# A nanobody against an *Amycolatopsis methanolica* hydrolase, mutant by mutant

The target is an alpha/beta superfamily hydrolase from *Amycolatopsis methanolica*; the sequence may be one domain of it.

Target: MRLTLDGTPIDYQERGDGPPLLLLPGGAGHADIFDGLAAHLADHYRVAAMSSRLVSARQNGDQHPRVYAEDALGLIDALFDEPPAVFGFSAGAITTLDLLARHPERVRLAVVHEPPVAWTKRRG

Starting nanobody, numbered sequentially rather than by an antibody scheme: QVQLVESGGGLVQAGGSLRLACIASGRTSDIKAMAWFRQAPGKEREFVAAIILESGRTYYGESVKGRFTISRDNAKNTVYLQMNRLKPEDTAVYFCAAGRSPLGLVNPRRFGDFWGQGTQVTVSS

The structures and binding outcomes described here are all computed; none comes from an assay.

## S29F with V106L

This mutant changes S29 in CDR1 and V106 in CDR3 of the starting nanobody, the first parent, and it is predicted to bind worse. In the parent, S29 has no steady contact with the target. V106 sits against the target's L3 and A78, and its backbone hydrogen-bonds with that of A78. The model gives no trustworthy placement for F29 or L106, so their contacts are unknown, not necessarily lost. Leucine is as nonpolar as valine but larger, so a poorer fit at 106 is possible. The pair was not separated, however, and F29 may share the blame. The parent stays as it was.

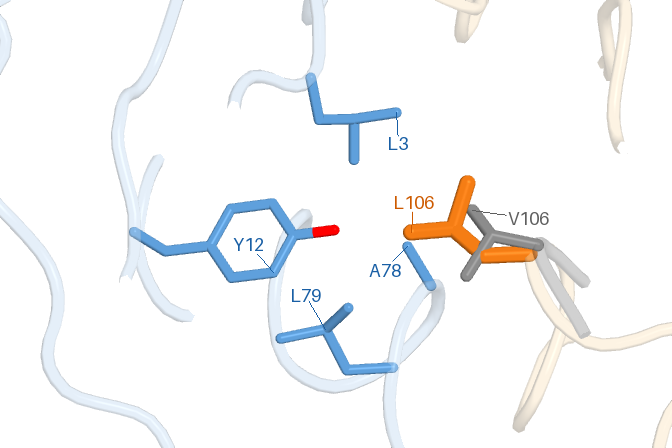
Close-up of V106L in CDR3, with the old side chain in gray, the new one in orange and the target's L3, Y12, A78 and L79 in blue. Only one of the repeated predictions is pictured each time, with dashes for its possible hydrogen bonds; the discussion ignores those that don't recur across predictions.

## R110G

R110, in CDR3, becomes glycine, and the result is a predicted loss. The arginine forms a salt bridge with the target's D81, while also lying near R46, which carries the same positive charge. Glycine has no side chain and cannot replace that salt bridge. Losing the attraction to D81 is the likely reason for the drop, and it seems to outweigh any relief from the nearby R46. The new loop is not placed reliably, so this remains an inference. R110 is kept.

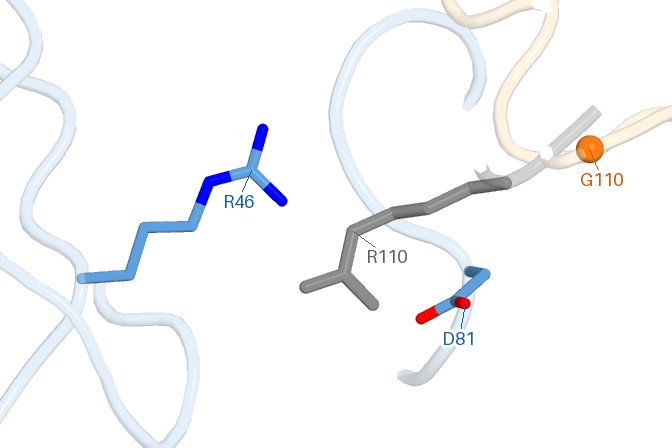
Close-up of R110G, with the target's R46 and D81.

## L103H with G104K

Two neighbors in CDR3 change together here, and the mutant underperforms the parent in silico. L103 rests against two acidic target residues, D77 and D81. G104 has no side chain to offer, but its backbone hydrogen-bonds with the backbones of D77 and F80. Lysine's positive charge might be expected to suit this acidic patch, yet the prediction goes the other way. Perhaps its long side chain is hard to accommodate where there was none. Neither new residue has a dependable position, and the two effects cannot be told apart. The starting nanobody remains the parent.

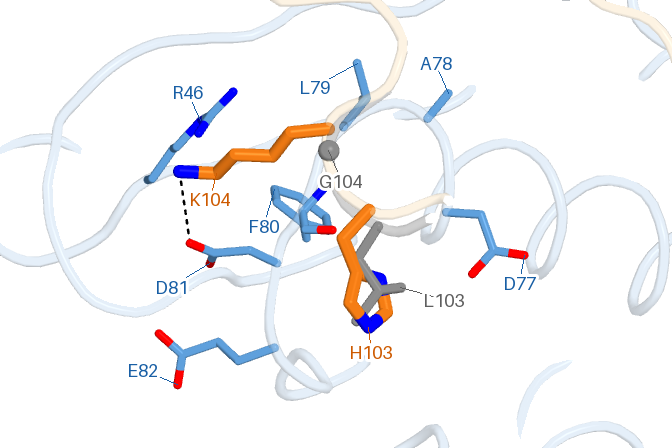
Close-up of L103H and G104K, with target residues including D77, F80 and D81.

## R57N

In CDR2, R57 becomes asparagine, and the mutant is expected to be a weaker binder. R57 forms a salt bridge with the target's D6, and its side chain also hydrogen-bonds to the backbone of E70. Asparagine is shorter and uncharged, so it cannot form that salt bridge and probably covers less of the target. The model is unsure where N57 goes, which leaves the detail open. R57 stays.

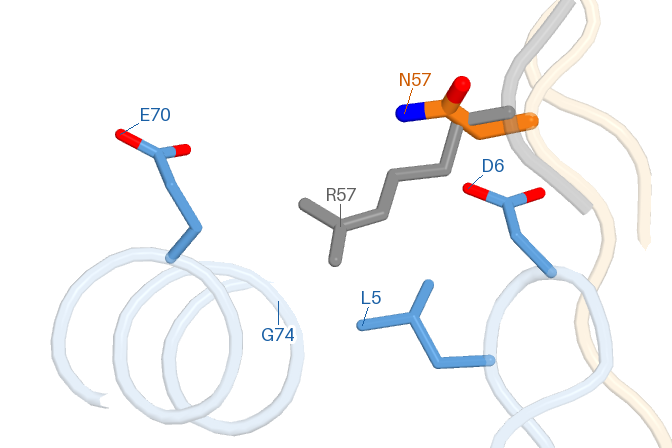
Close-up of R57N, with the target's L5, D6, E70 and G74.

## L103I with R110K

Both of these CDR3 changes are conservative: one nonpolar residue for another of the same size, and one positive charge for another. Even so, the pair is predicted to impair binding. In the parent, L103 lies against D77 and D81, and R110 is paired with D81. Lysine could in principle keep the attraction to D81, so charge alone does not account for the result. With no reliable placement for either new side chain, the contacts do not say which change matters. Neither is carried forward.

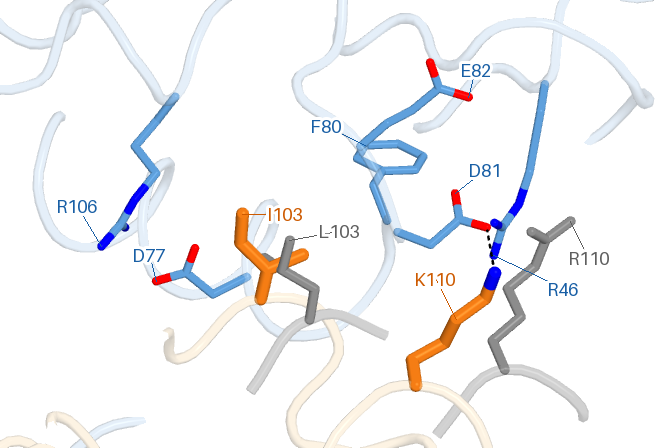
Close-up of L103I and R110K, with target residues including R46, D77 and D81.

## L103G

This time L103 changes alone, to glycine, and the predicted gain is large. The leucine's contacts with D77 and D81 go, and G103 only grazes D77, F80 and D81. Its neighbor P102 now rests against D77. The interface improves by giving up a side chain, which suggests that the leucine was a poor fit in this tight, acidic corner. Because this is a single change, the gain belongs to it. L103G becomes the new parent.

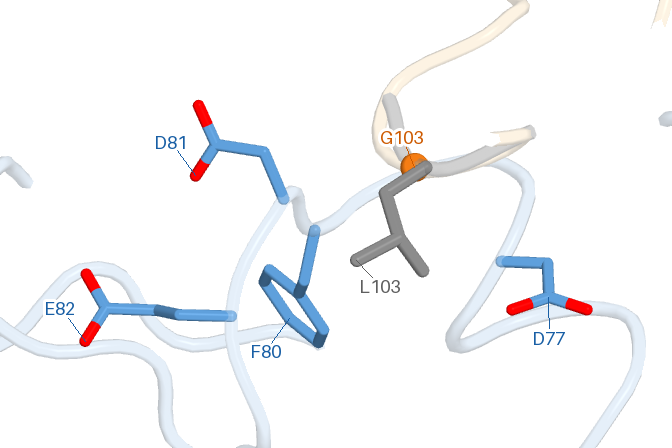
Close-up of L103G, with the target's D77, F80, D81 and E82.

## G56A with R57N

Here two adjacent CDR2 residues change on the L103G parent, and predicted binding is essentially unchanged. A56 touches D6 as lightly as G56 did. N57 still lies against D6 but loses the salt bridge and the hydrogen bond to E70's backbone. P102 also loses its contact with D77. Asparagine did worse at this position in the starting nanobody, so its cost may depend on the surrounding design, or A56 may offset it. The contacts do not settle which. The parent does not change.

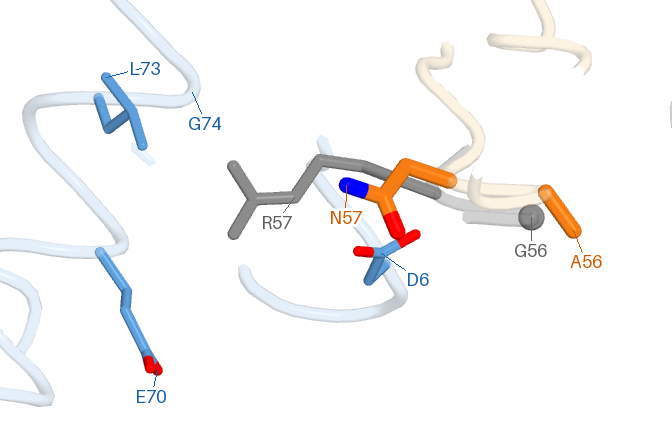
Close-up of G56A and R57N, with the target's D6, E70, L73 and G74.

## S101T with G103L

This mutant puts leucine back at 103 and adds a change two residues earlier in CDR3. The predicted loss is large. Position 101 has no steady target contact as either serine or threonine. L103 regains its contacts with D77 and D81, but P102 lets go of D77 and R110 no longer lies against R46. More contact at 103 again goes with a poorer prediction, consistent with a side chain being unwelcome there, although T101 may contribute. G103 is retained.

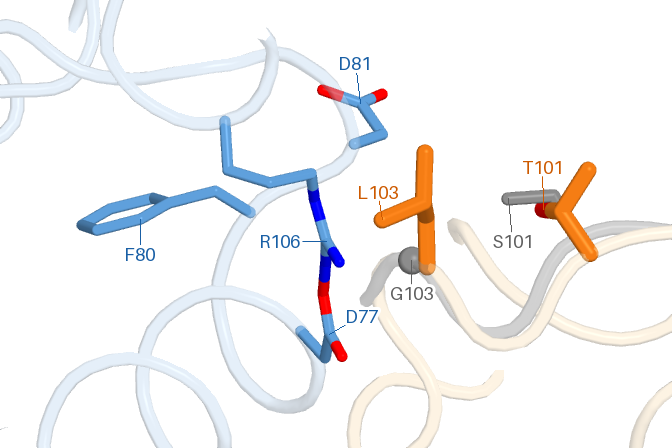
Close-up of S101T and G103L, with the target's D77, F80, D81 and R106.

## Y59V with V106I

One change falls in CDR2 and the other in CDR3, and together they are predicted to improve binding. Y59 lies against L5, G74 and A78 and hydrogen-bonds to the backbone of G74. V59 gives that up and sits against L3 and L5 instead. I106 keeps V106's contacts with L3 and A78, including the backbone hydrogen bond, and adds L79. L105 gains contact with D77 as P102 loses it. The likely benefit is compact, nonpolar side chains meeting a nonpolar surface, but the credit cannot be divided between the two. Both changes enter the new parent.

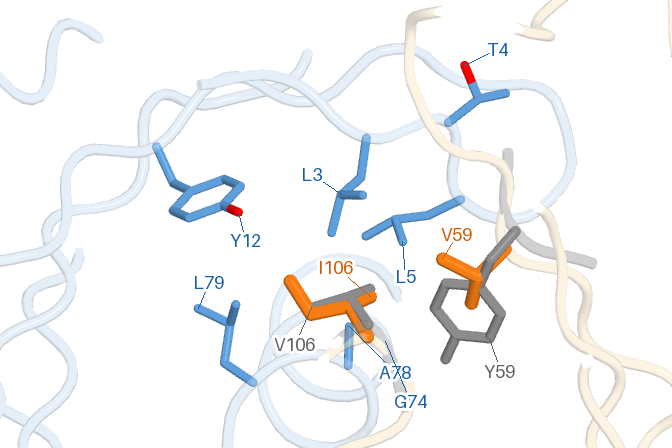
Close-up of Y59V and V106I, with target residues including L3, L5, G74, A78 and L79.

## G103I

G103 becomes isoleucine, with nothing else altered, and the mutant is expected to be a much weaker binder. The glycine barely meets D77, F80 and D81, so little direct contact was at stake. The likelier problem is the bulk of the new side chain, though the model cannot place it with confidence. The parent keeps its glycine.

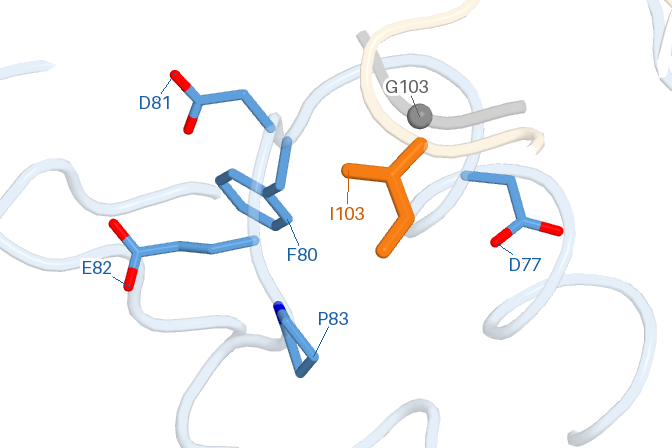
Close-up of G103I, with target residues including D77, F80 and D81.

## V59K with G103T

A lysine in CDR2 and a threonine in CDR3 are tried together, and the pair falls far below the parent in predicted binding. V59 had been resting on L3 and L5. A charged lysine is a poor chemical match for those two leucines, which may explain part of the loss. Threonine also adds a side chain at 103. Neither residue settles into a clear position, and their effects are not separated. Both are dropped.

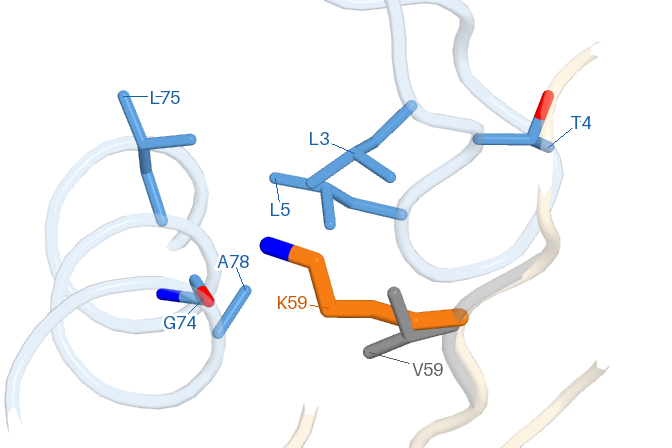
Close-up of V59K, laid onto the earlier design's pose, with target residues including L3, L5, G74 and A78.

## G103S with I106L

Both changes are in CDR3, and the mutant is predicted to bind far worse. Serine is among the smallest side chains available, yet it is still larger than glycine. At 106, the parent's isoleucine touches L3, A78 and L79; leucine is equally nonpolar and similar in size but differently shaped. Either swap could disturb the fit, and with no settled placement for the new residues, the contacts cannot apportion the loss. G103 and I106 both stay.

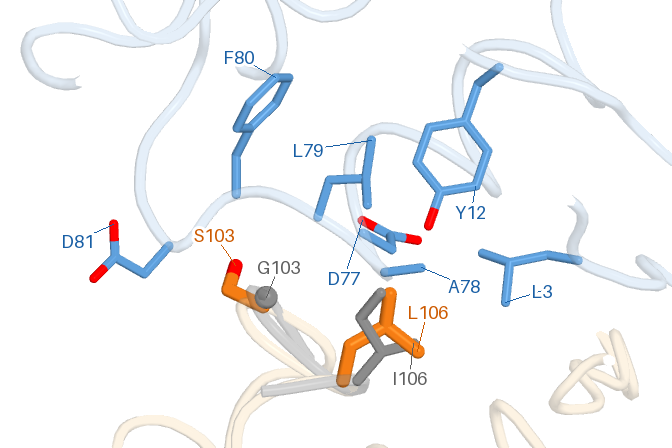
Close-up of G103S and I106L, with target residues including L3, D77, A78, L79 and D81.

## R57F with G104A

With phenylalanine at 57 in CDR2 and alanine at 104 in CDR3, the mutant outperforms the parent in silico. R57 had salt bridges to D6 and E70. F57 gives up both, still touches D6, and also reaches L5 and G74. A104 keeps the backbone hydrogen bonds with D77 and F80 while adding contact with D81. A plausible reason is that the aromatic ring covers nonpolar surface at L5 that the arginine left alone. The share owed to A104 is unknown. Both changes join the parent.

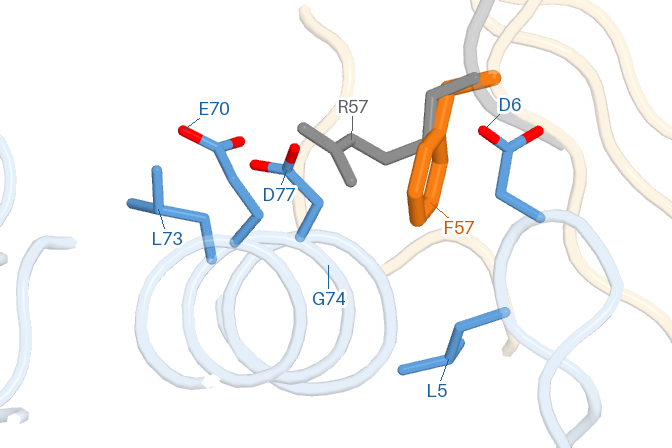
Close-up of R57F, with target residues including L5, D6, E70 and G74.

## F57D with G103S

Aspartate replaces the new F57, and serine replaces G103; the predicted loss is large. F57 had been touching L5, D6 and G74. Aspartate brings a negative charge toward D6, which is itself negative, and removes the aromatic surface, so repulsion is a reasonable suspicion. Serine at 103 was also part of an earlier losing pair, so it may contribute. The model has no firm position for either residue. The parent is unchanged.

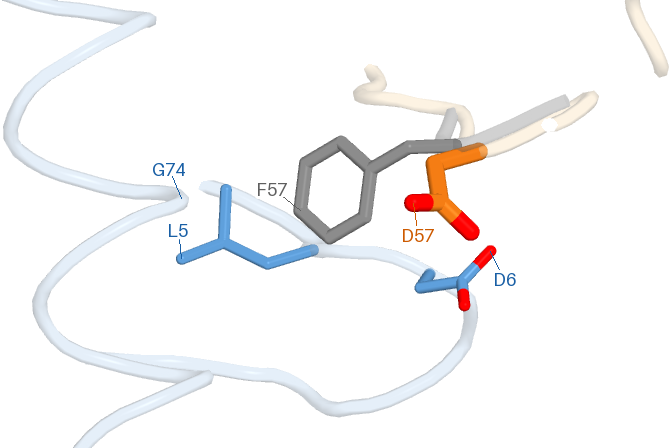
Close-up of F57D, laid onto the earlier design's pose, with the target's L5, D6 and G74.

## F57V with T58V

These two neighboring CDR2 positions both become valine, and the mutant is predicted to bind far worse. V57 still touches D6 but no longer reaches L5 or G74. T58 has two hydrogen-bonding interactions with D6 through its backbone, and V58 keeps only one. In CDR3, L105 also loses its side-chain contacts with D77 and A78. The smaller V57 covering less of the target is one likely contributor, but the separate effect of V58 is unknown. F57 and T58 remain.

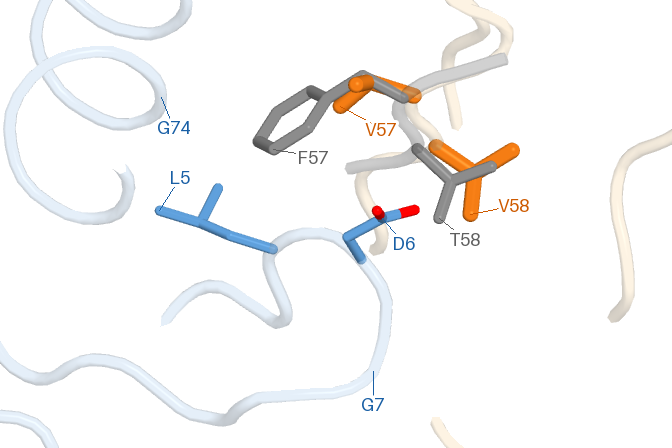
Close-up of F57V and T58V, with the target's L5, D6, G7 and G74.

## V59L with I106V

Leucine is tried at 59 while 106 returns to valine, and the pair underperforms in silico. L59 keeps L5 but trades L3 for A78. V106 retains L3, A78 and the backbone hydrogen bond but loses I106's contact with L79, and L105 lets go of A78. All the side chains involved are nonpolar, so the difference probably lies in size and fit. Which of the two costs more is not resolved. The parent holds.

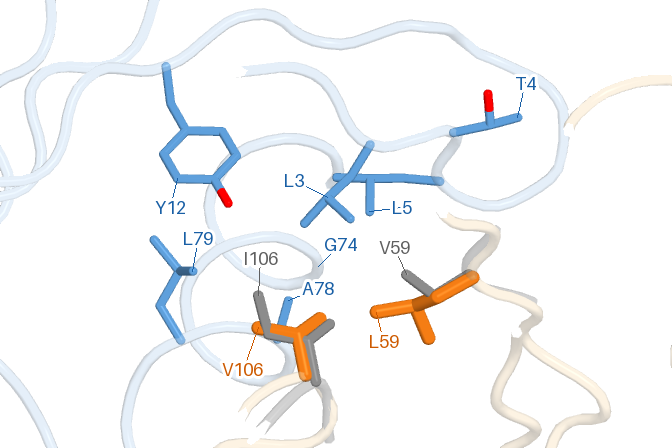
Close-up of V59L and I106V, with target residues including L3, L5, A78 and L79.

## V59W

Tryptophan at 59 in CDR2 is a single change, and a large predicted loss follows. V59 sits neatly against L3 and L5. Tryptophan is also largely nonpolar but far bulkier, so size is the likely obstacle, even though its position in the model is unclear. V59 is kept.

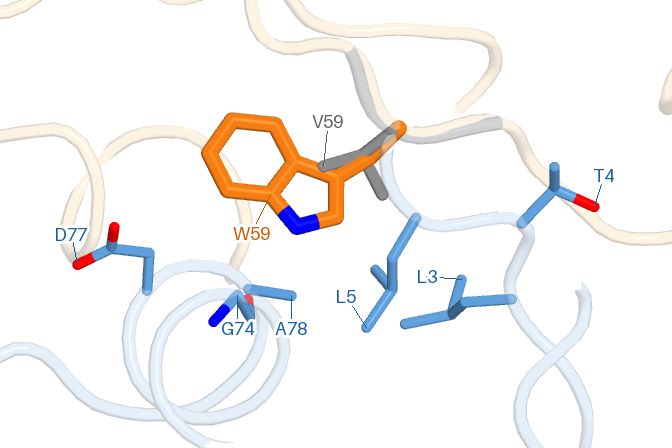
Close-up of V59W, laid onto the earlier design's pose, with target residues including L3, L5, G74 and A78.

## G103Y

G103 in CDR3 becomes tyrosine, again on its own, and predicted binding drops sharply. The glycine only brushes D77, F80 and D81, and tyrosine puts a large aromatic ring in its place. Crowding is the simplest explanation, although the model does not fix where the ring goes. The parent keeps G103.

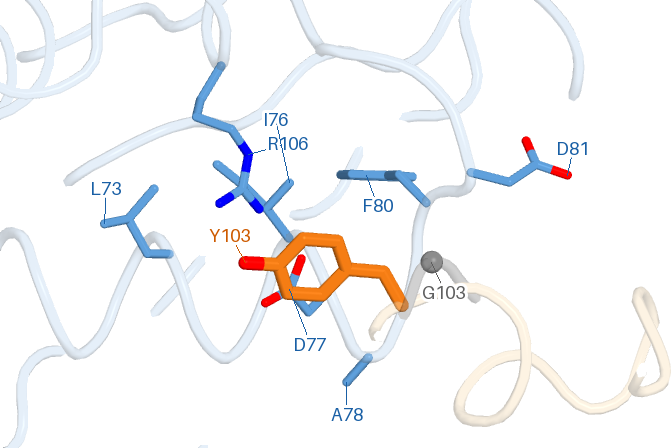
Close-up of G103Y, laid onto the earlier design's pose, with target residues including D77, F80 and D81.

## The overall best design

The best design is the R57F and G104A mutant, which also carries L103G, Y59V and V106I. It is predicted to bind far better than the starting nanobody, and its modelled interface is confident.

Final nanobody: QVQLVESGGGLVQAGGSLRLACIASGRTSDIKAMAWFRQAPGKEREFVAAIILESGFTVYGESVKGRFTISRDNAKNTVYLQMNRLKPEDTAVYFCAAGRSPGALINPRRFGDFWGQGTQVTVSS

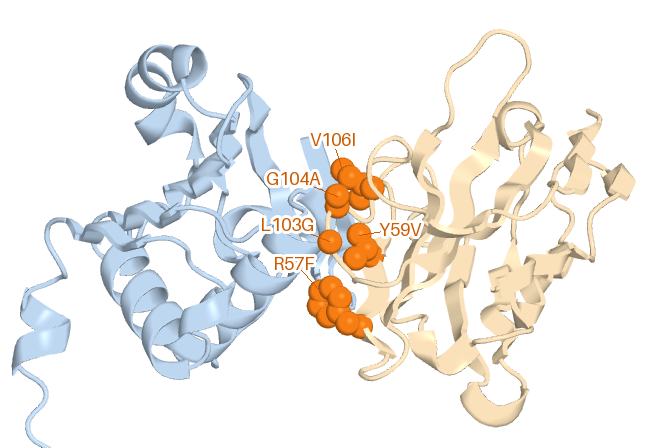
The whole final complex, with the target in pale blue, the binder in pale orange and the side chains that differ from the start as orange spheres.

## What this target wants from a binder

The predictions favor a binder that lays CDR2 along the target's strand residues L3 and L5 and the D6 loop, while CDR3 covers the region from D77 to D81.

The clearest lesson is at 103: keep glycine. Replacing leucine with it brought a large predicted gain, and isoleucine and tyrosine, each tested alone, brought large losses. Leucine, serine and threonine also did badly there, though always alongside another change. Contact with D77 and D81 at this position is no sign of a better design.

At 59, the predictions favor a compact nonpolar side chain against L3 and L5. Valine arrived in a winning pair, and tryptophan alone was much worse. Lysine and leucine also lost, but in pairs. At 106, isoleucine looks best against L3, A78 and L79, although every test there was paired.

At 57, phenylalanine is favored for its reach across L5, D6 and G74, again with shared credit. Arginine's salt bridges are evidently not essential. Asparagine gave mixed results, and aspartate, which risks repelling D6, belonged to a losing pair, as did valine.

Backbone hydrogen bonds recur throughout: T58 with D6, Y60 with T4, A104 with D77 and F80, L105 with D77 and A78, and I106 with A78. Changes that might disturb these stretches deserve caution. Alanine is compatible with position 104; lysine there was part of a losing pair.

At 110, keep arginine to pair with D81, since glycine alone was worse. The framework residues F47 on L3, Y60 and K65 on T4, and E62 on R2 complete the modelled interface. None of them was varied, so their importance remains untested.